Designing a nanobody against the Marinilabiliales ryanodine receptor

The target was the ryanodine receptor Ryr from Marinilabiliales, possibly a single domain of it.

Target sequence: MNEKLDTKLIELIAEKIHEKWMQKRIEEGWTFGPERNDTKKQNPCLIPYRDLPDSEKEYDRASARETLDALHELGFQVIKRSDKHSKL

Starting nanobody, numbered sequentially along the chain: QVQLVESGGGLVQAGDSLRLSCAASGRTFSVFDMGWFRQALGKEREFVAVIDRNGGSTYYTDSVKGRFTISRDNAKNTVYLQMNSLKPEDTAVYYCARFRSGFSGSGYSESDADYWGQGTQVTVSS

Computed backbone of the complex, before any changes:
Amino acid sequence: MNEKLDTKLIELIAEKIHEKWMQKRIEEGWTFGPERNDTKKQNPCLIPYRDLPDSEKEYDRASARETLDALHELGFQVIKRSDKHSKL
Amino acid sequence: QVQLVESGGGLVQAGDSLRLSCAASGRTFSVFDMGWFRQALGKEREFVAVIDRNGGSTYYTDSVKGRFTISRDNAKNTVYLQMNSLKPEDTAVYYCARFRSGFSGSGYSESDADYWGQGTQVTVSS
Repeated sequence: MNEKLDTKLIELIAEKIHEKWMQKRIEEGWTFGPERNDTKKQNPCLIPYRDLPDSEKEYDRASARETLDALHELGFQVIKRSDKHSKL
Repeated sequence: QVQLVESGGGLVQAGDSLRLSCAASGRTFSVFDMGWFRQALGKEREFVAVIDRNGGSTYYTDSVKGRFTISRDNAKNTVYLQMNSLKPEDTAVYYCARFRSGFSGSGYSESDADYWGQGTQVTVSS
């Protein structure tokens, strides 16, 4: 695996995973609260990914890693197209 | 794909002990909190125990405190539930679960889990 691509890609995917989780919670009626309260449907992680504590980001990063591992197991390889980006 | 496979269930007498194991696939096991739920016949599935990713924090439902111990071995990708002083009321299918986020001091619900095992039956006769 290309460690530089993996690190940046993991962050991008982790942010998307968090955004999808937030969308689902909001659709179910959850809002931000400083402490988790299931009765009031309040959760302190209903904030942007960049504002999450690093310890909370690690859950999303691990899930992102699992996604990349699954792609590899299925015979795919992820390659950044950055060399083509500069030709825009 | 992450798979969770429980084992160690069986038929035992009241007062006996059992140890359940849950083997997880994949290389991300050590990042996630792990736990156990159970479902008795005719009841909703209920939370039993959780252990954080480092093994430093645990939380138990009240009915099992002091009798059950959750532990994990990250080198073996395995979480355990040691069940002592079993009662007929502990009879249930026991499910291993992996949680997608850390707990915040109030325990875990089913909505916090992203992967489940198929369950192992524990039957405690009187």

All structures and binding outcomes described here were computed predictions, not measurements.

The first mutant, S109R/S111G, was predicted to be deleterious. Both serines sat in the nanobody's CDR3 loop, Ser109 grazing the target's Arg36 and Asp38, and Ser111 its Arg25. The mutant could not be placed reliably on the target, perhaps because a new positive charge was unwelcome near those arginines. The starting sequence remained the working design.

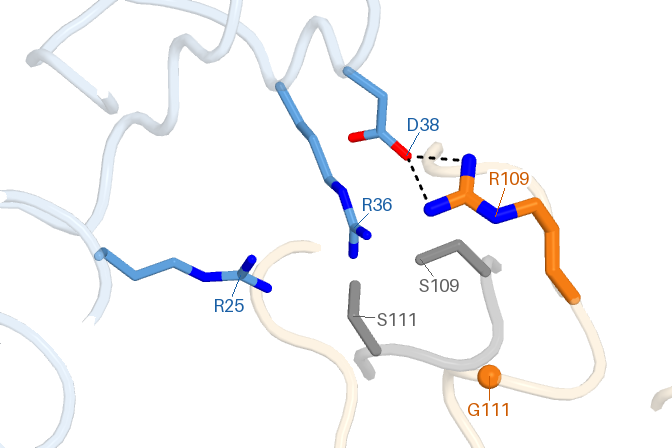
S109R/S111G beside target Arg25, Arg36 and Asp38, with old side chains in gray, new ones in orange and target residues in blue. Throughout, dashed lines are the polar contacts of just the one model drawn; only those that persist from model to model count as bonds in the text.

With T28N/S106D, predicted affinity decreased. In CDR1, Thr28 had rested against the target's Ala62 and Glu66 and hydrogen bonded to the latter, while Ser106 in CDR3 only brushed target Arg36. No dependable binding mode emerged. Asparagine can still form hydrogen bonds but lacks threonine's branched shape, which may have mattered, although either mutation could have been responsible.

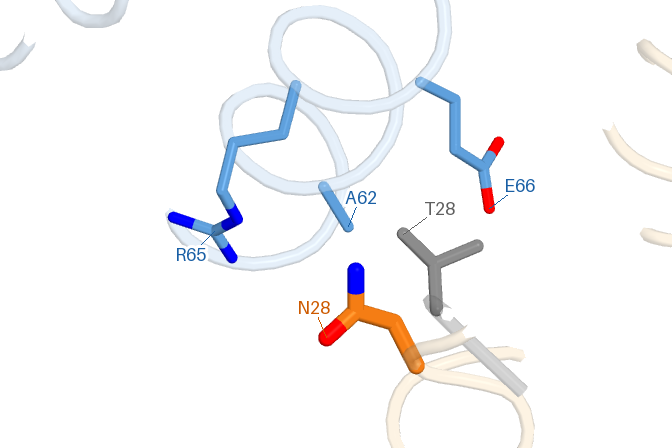
T28N with target Ala62, Arg65 and Glu66.

F32L, a single mutation in CDR1, was predicted to be deleterious. Phe32 had lain against Tyr59 and Ala62 on a target helix, and with leucine there the modelled complex became uncertain. Leucine is hydrophobic too, so the site probably needed something more specific, such as the reach and flat face of a ring.

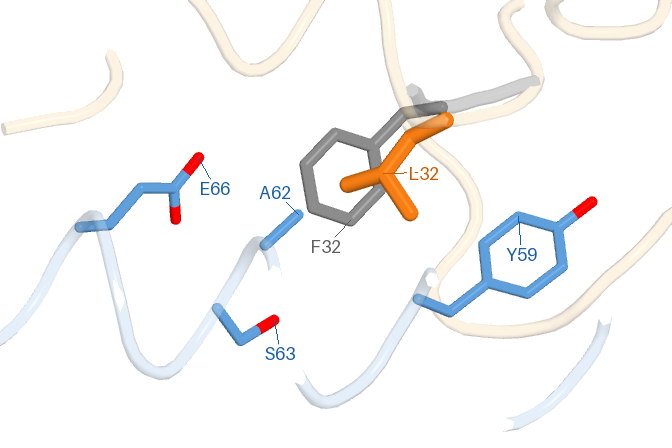
F32L laid onto the earlier design's pose, with target Tyr59, Ala62, Ser63 and Glu66.

F32Y lowered predicted affinity as well. Tyrosine retained the ring that had met target Tyr59 and Ala62, adding only a hydroxyl, yet it gave no trustworthy pose. Taken with the leucine result, this suggested a snug site that suited a ring but could not accommodate a polar tip.

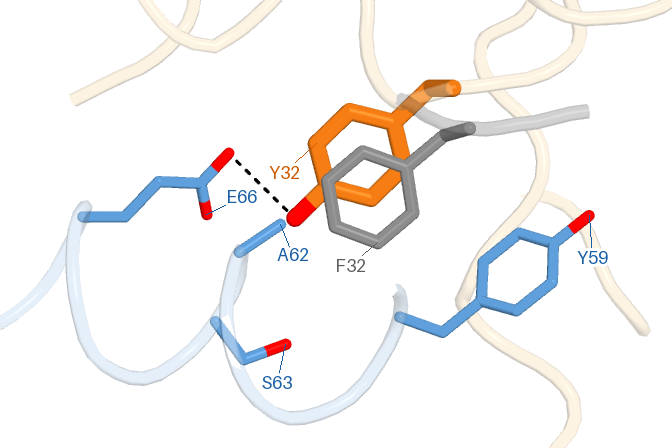
F32Y with target Tyr59, Ala62, Ser63 and Glu66.

The mutant V31W/F32M/R100N/G102E was predicted to be deleterious. In CDR1, Val31 had touched the target's Glu58 and Ala62, next to Phe32. In CDR3, Arg100 had leaned on target Trp21, and Gly102 had skimmed target Glu56 and Tyr59. The new complex was too uncertain to interpret. Losing the Phe32 ring was one plausible cause, and bringing a glutamate near the target's Glu56 was another.

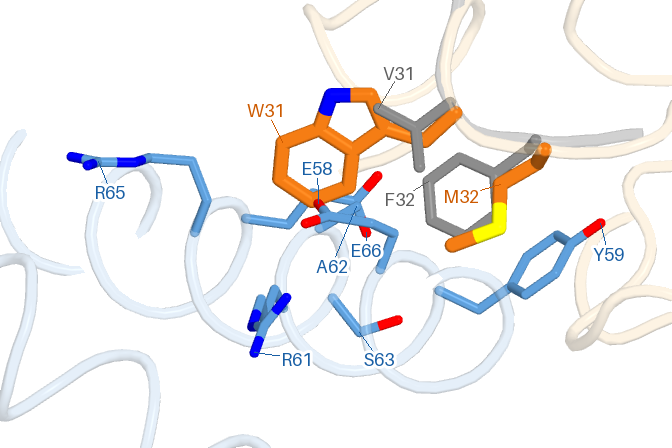
V31W/F32M laid onto the earlier design's pose, with target Glu58, Tyr59, Arg61, Ala62, Ser63, Arg65 and Glu66.

G56D was predicted to be roughly neutral. This CDR2 position had no lasting contact with the target as either glycine or aspartate, so the added charge apparently had little to attract or repel. The mutation was not carried forward.

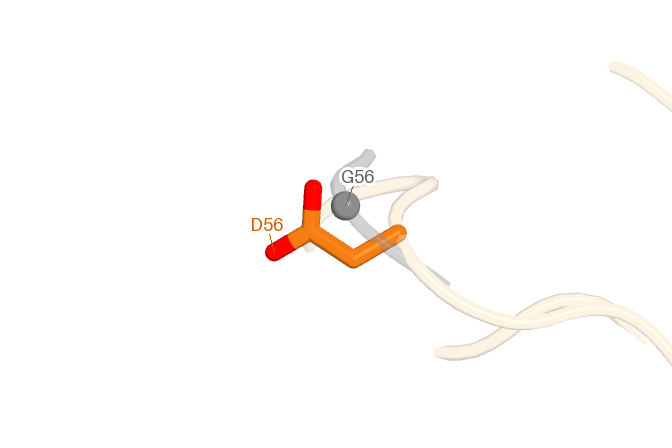
G56D, with no target residue close enough to be drawn.

For R53N/R100S/G102N/D112H, predicted affinity fell. Arg53 in CDR2 had hydrogen bonded to the backbone of target Ser55 and lain against target Tyr59, while Asp112 in CDR3 had formed salt bridges with target Arg25 and Arg36. The mutant replaced both, shortened the side chain that met target Trp21 and enlarged the nanobody's Gly102. It found no convincing placement, and the cost could not be assigned to any one mutation.

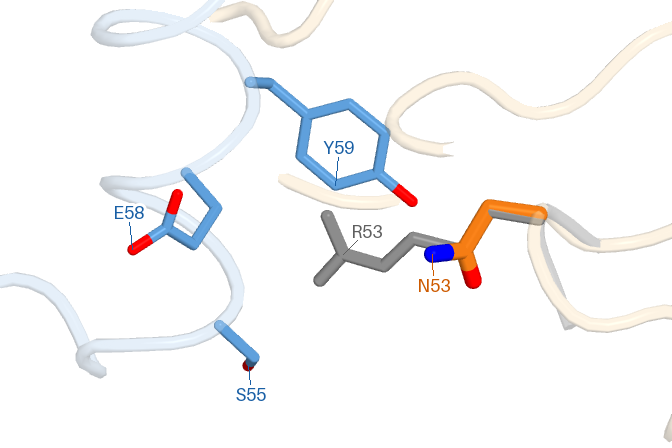
R53N laid onto the earlier design's pose, with target Ser55, Glu58 and Tyr59.

S109R on its own was predicted to be deleterious, so it did not need the earlier S111G to do harm. Serine had made only glancing contact with the target's Arg36 and Asp38, and arginine left the pose unresolved. Although it might have paired with Asp38, its bulk and its charge near Arg36 seem to have counted for more.

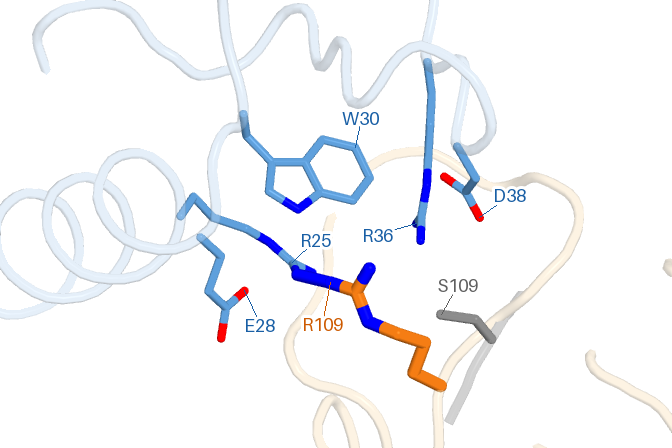
S109R with target Arg25, Glu28, Trp30, Arg36 and Asp38.

R27E/T28M/S101L/G102Y decreased predicted affinity. Arg27 in CDR1 had formed a salt bridge with target Asp69 while lying against the like-charged target Arg65. Reversing its charge might have suited Arg65 but would have opposed Asp69. The mutant also removed the Thr28 hydroxyl and put bulky residues at CDR3 positions 101 and 102, which had only skirted target Glu56 and Tyr59. No reliable pose was available to separate these effects.

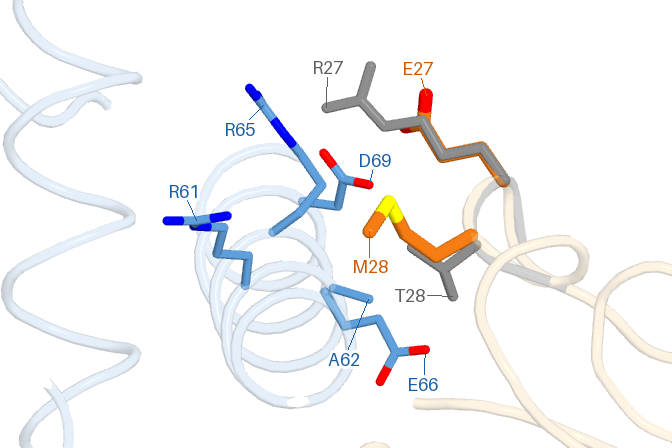
R27E/T28M laid onto the earlier design's pose, with target Arg61, Ala62, Arg65, Glu66 and Asp69.

T28F/R100F/G102K/D112E was predicted to be strongly beneficial and became the working design. Where Arg100 had met only the target's Trp21, Phe100 nestled among its Ile17, Trp21, Tyr59 and Asp60, a largely hydrophobic and aromatic patch well suited to a ring. Lys102 filled space that glycine could not. It lay along target His18, Trp21 and Cys45, hydrogen bonded to His18, made a backbone hydrogen bond with target Asn43 and formed a salt bridge with Asp60.

In CDR1, Phe28 gave up threonine's hydrogen bond but spread across target Ala62, Arg65 and Glu66. In CDR3, Glu112 preserved the salt bridges to target Arg25 and Arg36 and now rested against Arg25, though it also came near the like-charged target Asp38. Elsewhere, the nanobody's Val31 gained contact with target Tyr59 as Asp33 lost it, and Ser101 and Phe103 engaged target Arg36. The credit belonged to the four mutations together.

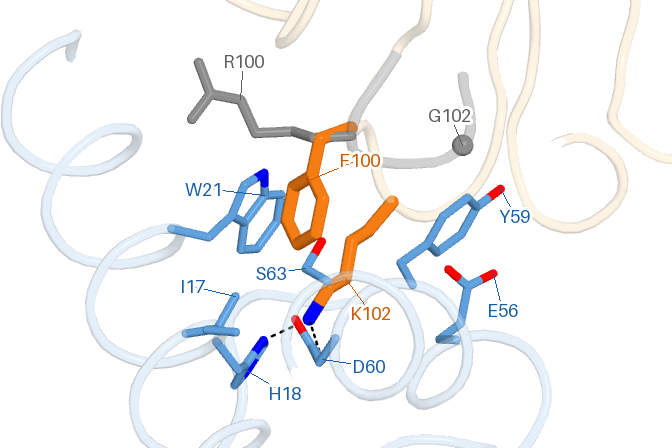
R100F/G102K, with the old binder laid onto the new pose, among target Ile17, His18, Trp21, Glu56, Tyr59, Asp60 and Ser63.

Predicted affinity increased with F103A/S104E, and both CDR3 mutations were kept. Ala103 retained phenylalanine's backbone hydrogen bonds with target Arg36 and Glu56 and its contact with Arg36 and target Pro44, so the ring appeared dispensable. Glu104 only grazed Arg36, and the nanobody's Arg53 lost a hydrogen bond to target Tyr59. An acid near Arg36 may have helped, but the contacts did not explain the gain.

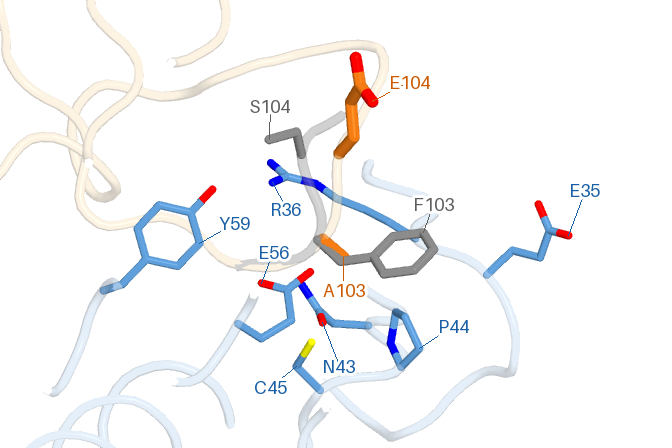
F103A/S104E with target Glu35, Arg36, Asn43, Pro44, Cys45, Glu56 and Tyr59.

F99I was predicted to be beneficial and joined the working design. Neither residue at this CDR3 position made steady contact with the target, but other contacts shifted. The nanobody's Arg53 regained its hydrogen bond to target Tyr59, Lys102 reached target Glu56 and Ser111 hydrogen bonded to target Glu28, while Ser101 lost its bond to target Arg36. Isoleucine may have acted indirectly, by changing how the loop settled.

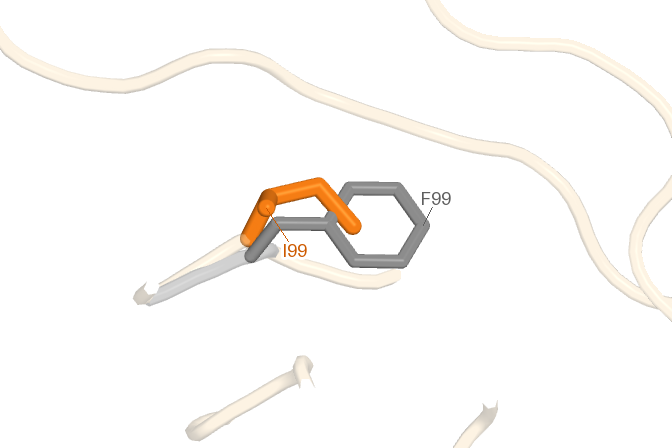
F99I, with no target residue close enough to be drawn.

F100R/Y108T caused a large decrease in predicted affinity. Back at position 100, arginine formed a salt bridge with target Asp60 and touched target Tyr59, but lost the ring's contacts with target Ile17 and Trp21. Further along CDR3, Tyr108 had rested on target Arg36, whereas threonine merely brushed target Asp38. The nanobody's Gly107 also lost its backbone hydrogen bond with Arg36. The new salt bridge and regained hydrogen bonds from Asp33 and Ser101 apparently could not make up for two missing rings.

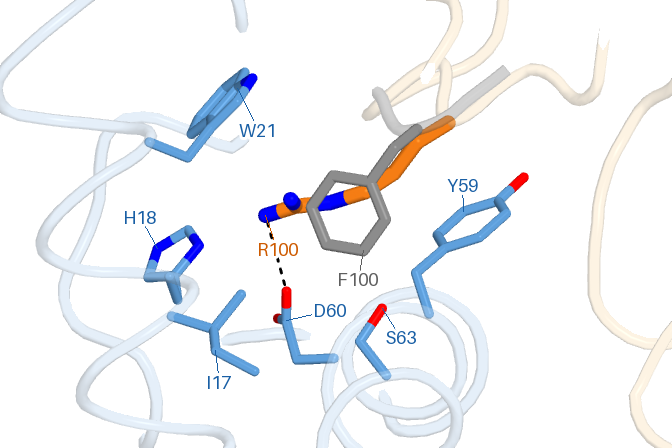
F100R with target Ile17, His18, Trp21, Tyr59, Asp60 and Ser63.

F28P/F100L was predicted to be strongly deleterious and yielded no credible complex. It removed the CDR1 ring lying on target Ala62, Arg65 and Glu66, along with the CDR3 ring beside target Ile17, Trp21 and Tyr59. Proline may have distorted its loop, and leucine may have filled the aromatic patch poorly, but neither was tested alone.

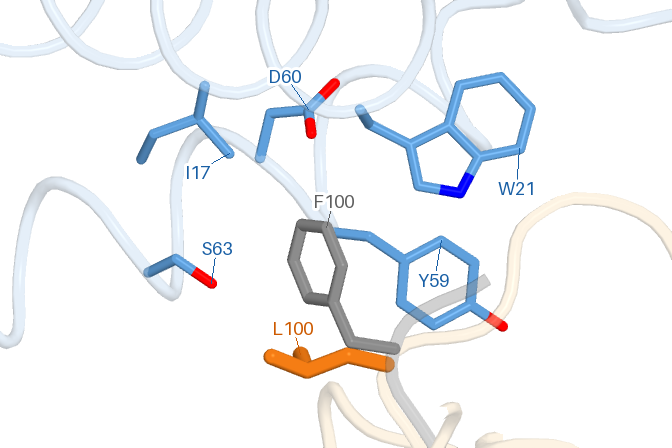
F100L with target Ile17, Trp21, Tyr59, Asp60 and Ser63.

With F28V/G105V, predicted affinity dropped sharply. Val28 reached only the target's Glu66, losing the ring's contacts with Ala62 and Arg65. In CDR3, Gly105 had just touched target Arg36, and valine made no steady contact. The nanobody's Ala103 lost its backbone hydrogen bond with Arg36, and Lys102 and Glu112 slipped off target Glu56 and the side of Arg25, respectively. Reduced coverage in CDR1, a stiffer CDR3 or both could have been the cause.

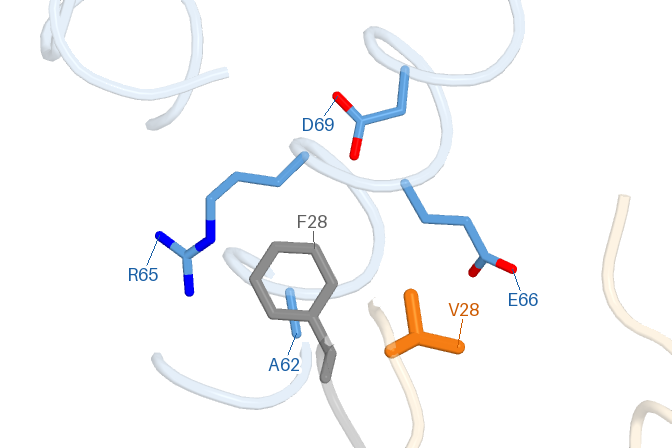
F28V with target Ala62, Arg65, Glu66 and Asp69.

The CDR3 mutant F100R/S101A/K102R/A103P was predicted to be highly deleterious. Arg100 held only a salt bridge to target Asp60. Arg102 kept much of lysine's role, including the bonds to target His18, Asn43 and Asp60, but lost contact with target Cys45 and Glu56. Pro103 still touched target Arg36 and Pro44, but alanine's backbone hydrogen bonds were gone, in keeping with proline's restricted backbone and missing amide hydrogen. Ala101, Arg102 and Glu104 gained backbone bonds, while Gly107 and Tyr108 let go of Arg36, suggesting that the loop had been seated differently.

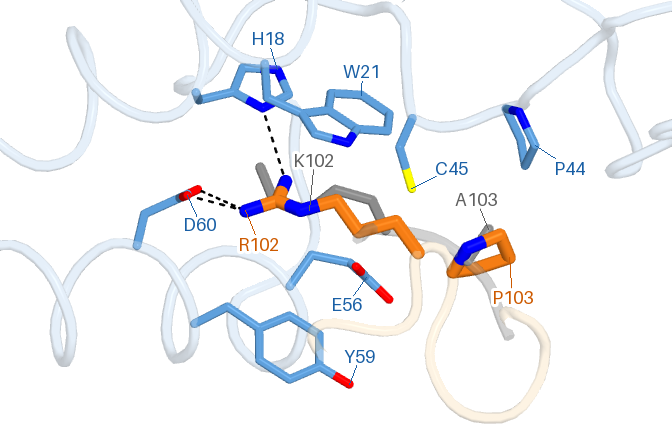
K102R/A103P with target His18, Trp21, Pro44, Cys45, Glu56, Tyr59 and Asp60.

S111L decreased predicted affinity. This CDR3 serine had made a backbone hydrogen bond with target Lys24 and a hydrogen bond to target Glu28, and leucine only grazed them. The nanobody's Gly107 also lost its bond with target Arg36, although Ser101 gained one. A small hydroxyl probably suited this charged edge better than a larger hydrophobic group.

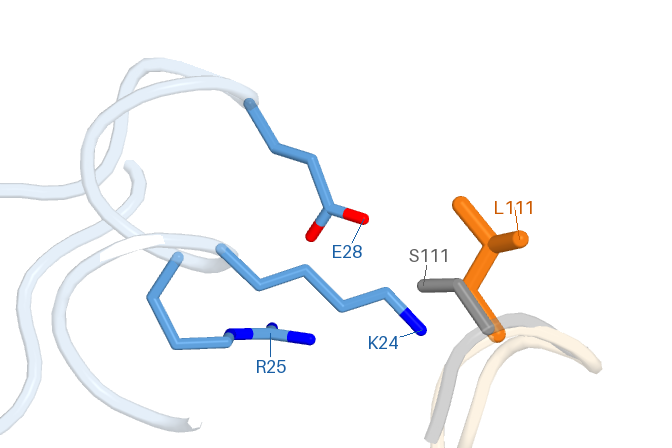
S111L with target Lys24, Arg25 and Glu28.

The best design overall therefore carried T28F/F99I/R100F/G102K/F103A/S104E/D112E. It had a confidently modelled interface and was predicted to bind far better than the starting nanobody.

Final sequence: QVQLVESGGGLVQAGDSLRLSCAASGRFFSVFDMGWFRQALGKEREFVAVIDRNGGSTYYTDSVKGRFTISRDNAKNTVYLQMNSLKPEDTAVYYCARIFSKAEGSGYSESEADYWGQGTQVTVSS

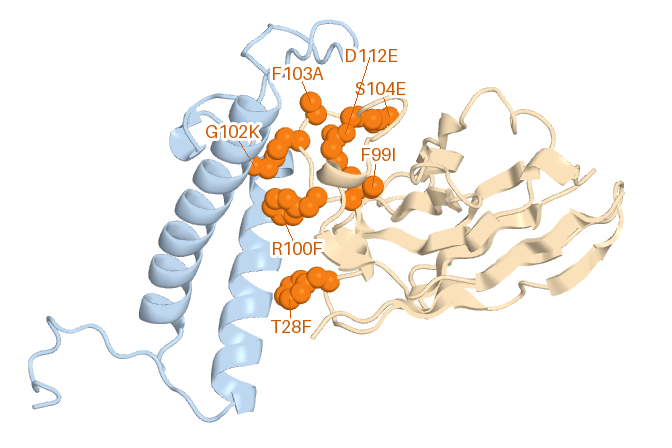
The whole final complex, with the target in pale blue, the nanobody in pale orange and side chains that differ from the start as orange spheres.

The predictions favored a CDR3 with phenylalanine at 100, against the target's Ile17, Trp21 and Tyr59, and lysine at 102, reaching its His18 and Asp60. In CDR1 they favored phenylalanines at 28 and 32, which joined Val31 in covering the target helix around Ala62. The evidence at 32 came from single mutations, whereas 28, 100 and 102 only ever changed alongside other positions.

Around these contacts, the favored design paired opposite charges: nanobody Arg27 with target Asp69, Arg53 with Glu58, Arg98 with Glu66, and Glu112 with Arg25 and Arg36. Target Arg36 was also held by Tyr108 and the backbones of Ala103 and Gly107, so small residues sufficed at 103 and 107. Serine at 111 served target Lys24 and Glu28, and isoleucine was preferred to phenylalanine at 99 despite making no steady contact.

The predictions argued against leucine or tyrosine at 32, arginine at 109 and leucine at 111. Less directly, they discouraged giving up the rings at 28, 100 and 108, or restricting the CDR3 backbone with proline at 103 or valine at 105.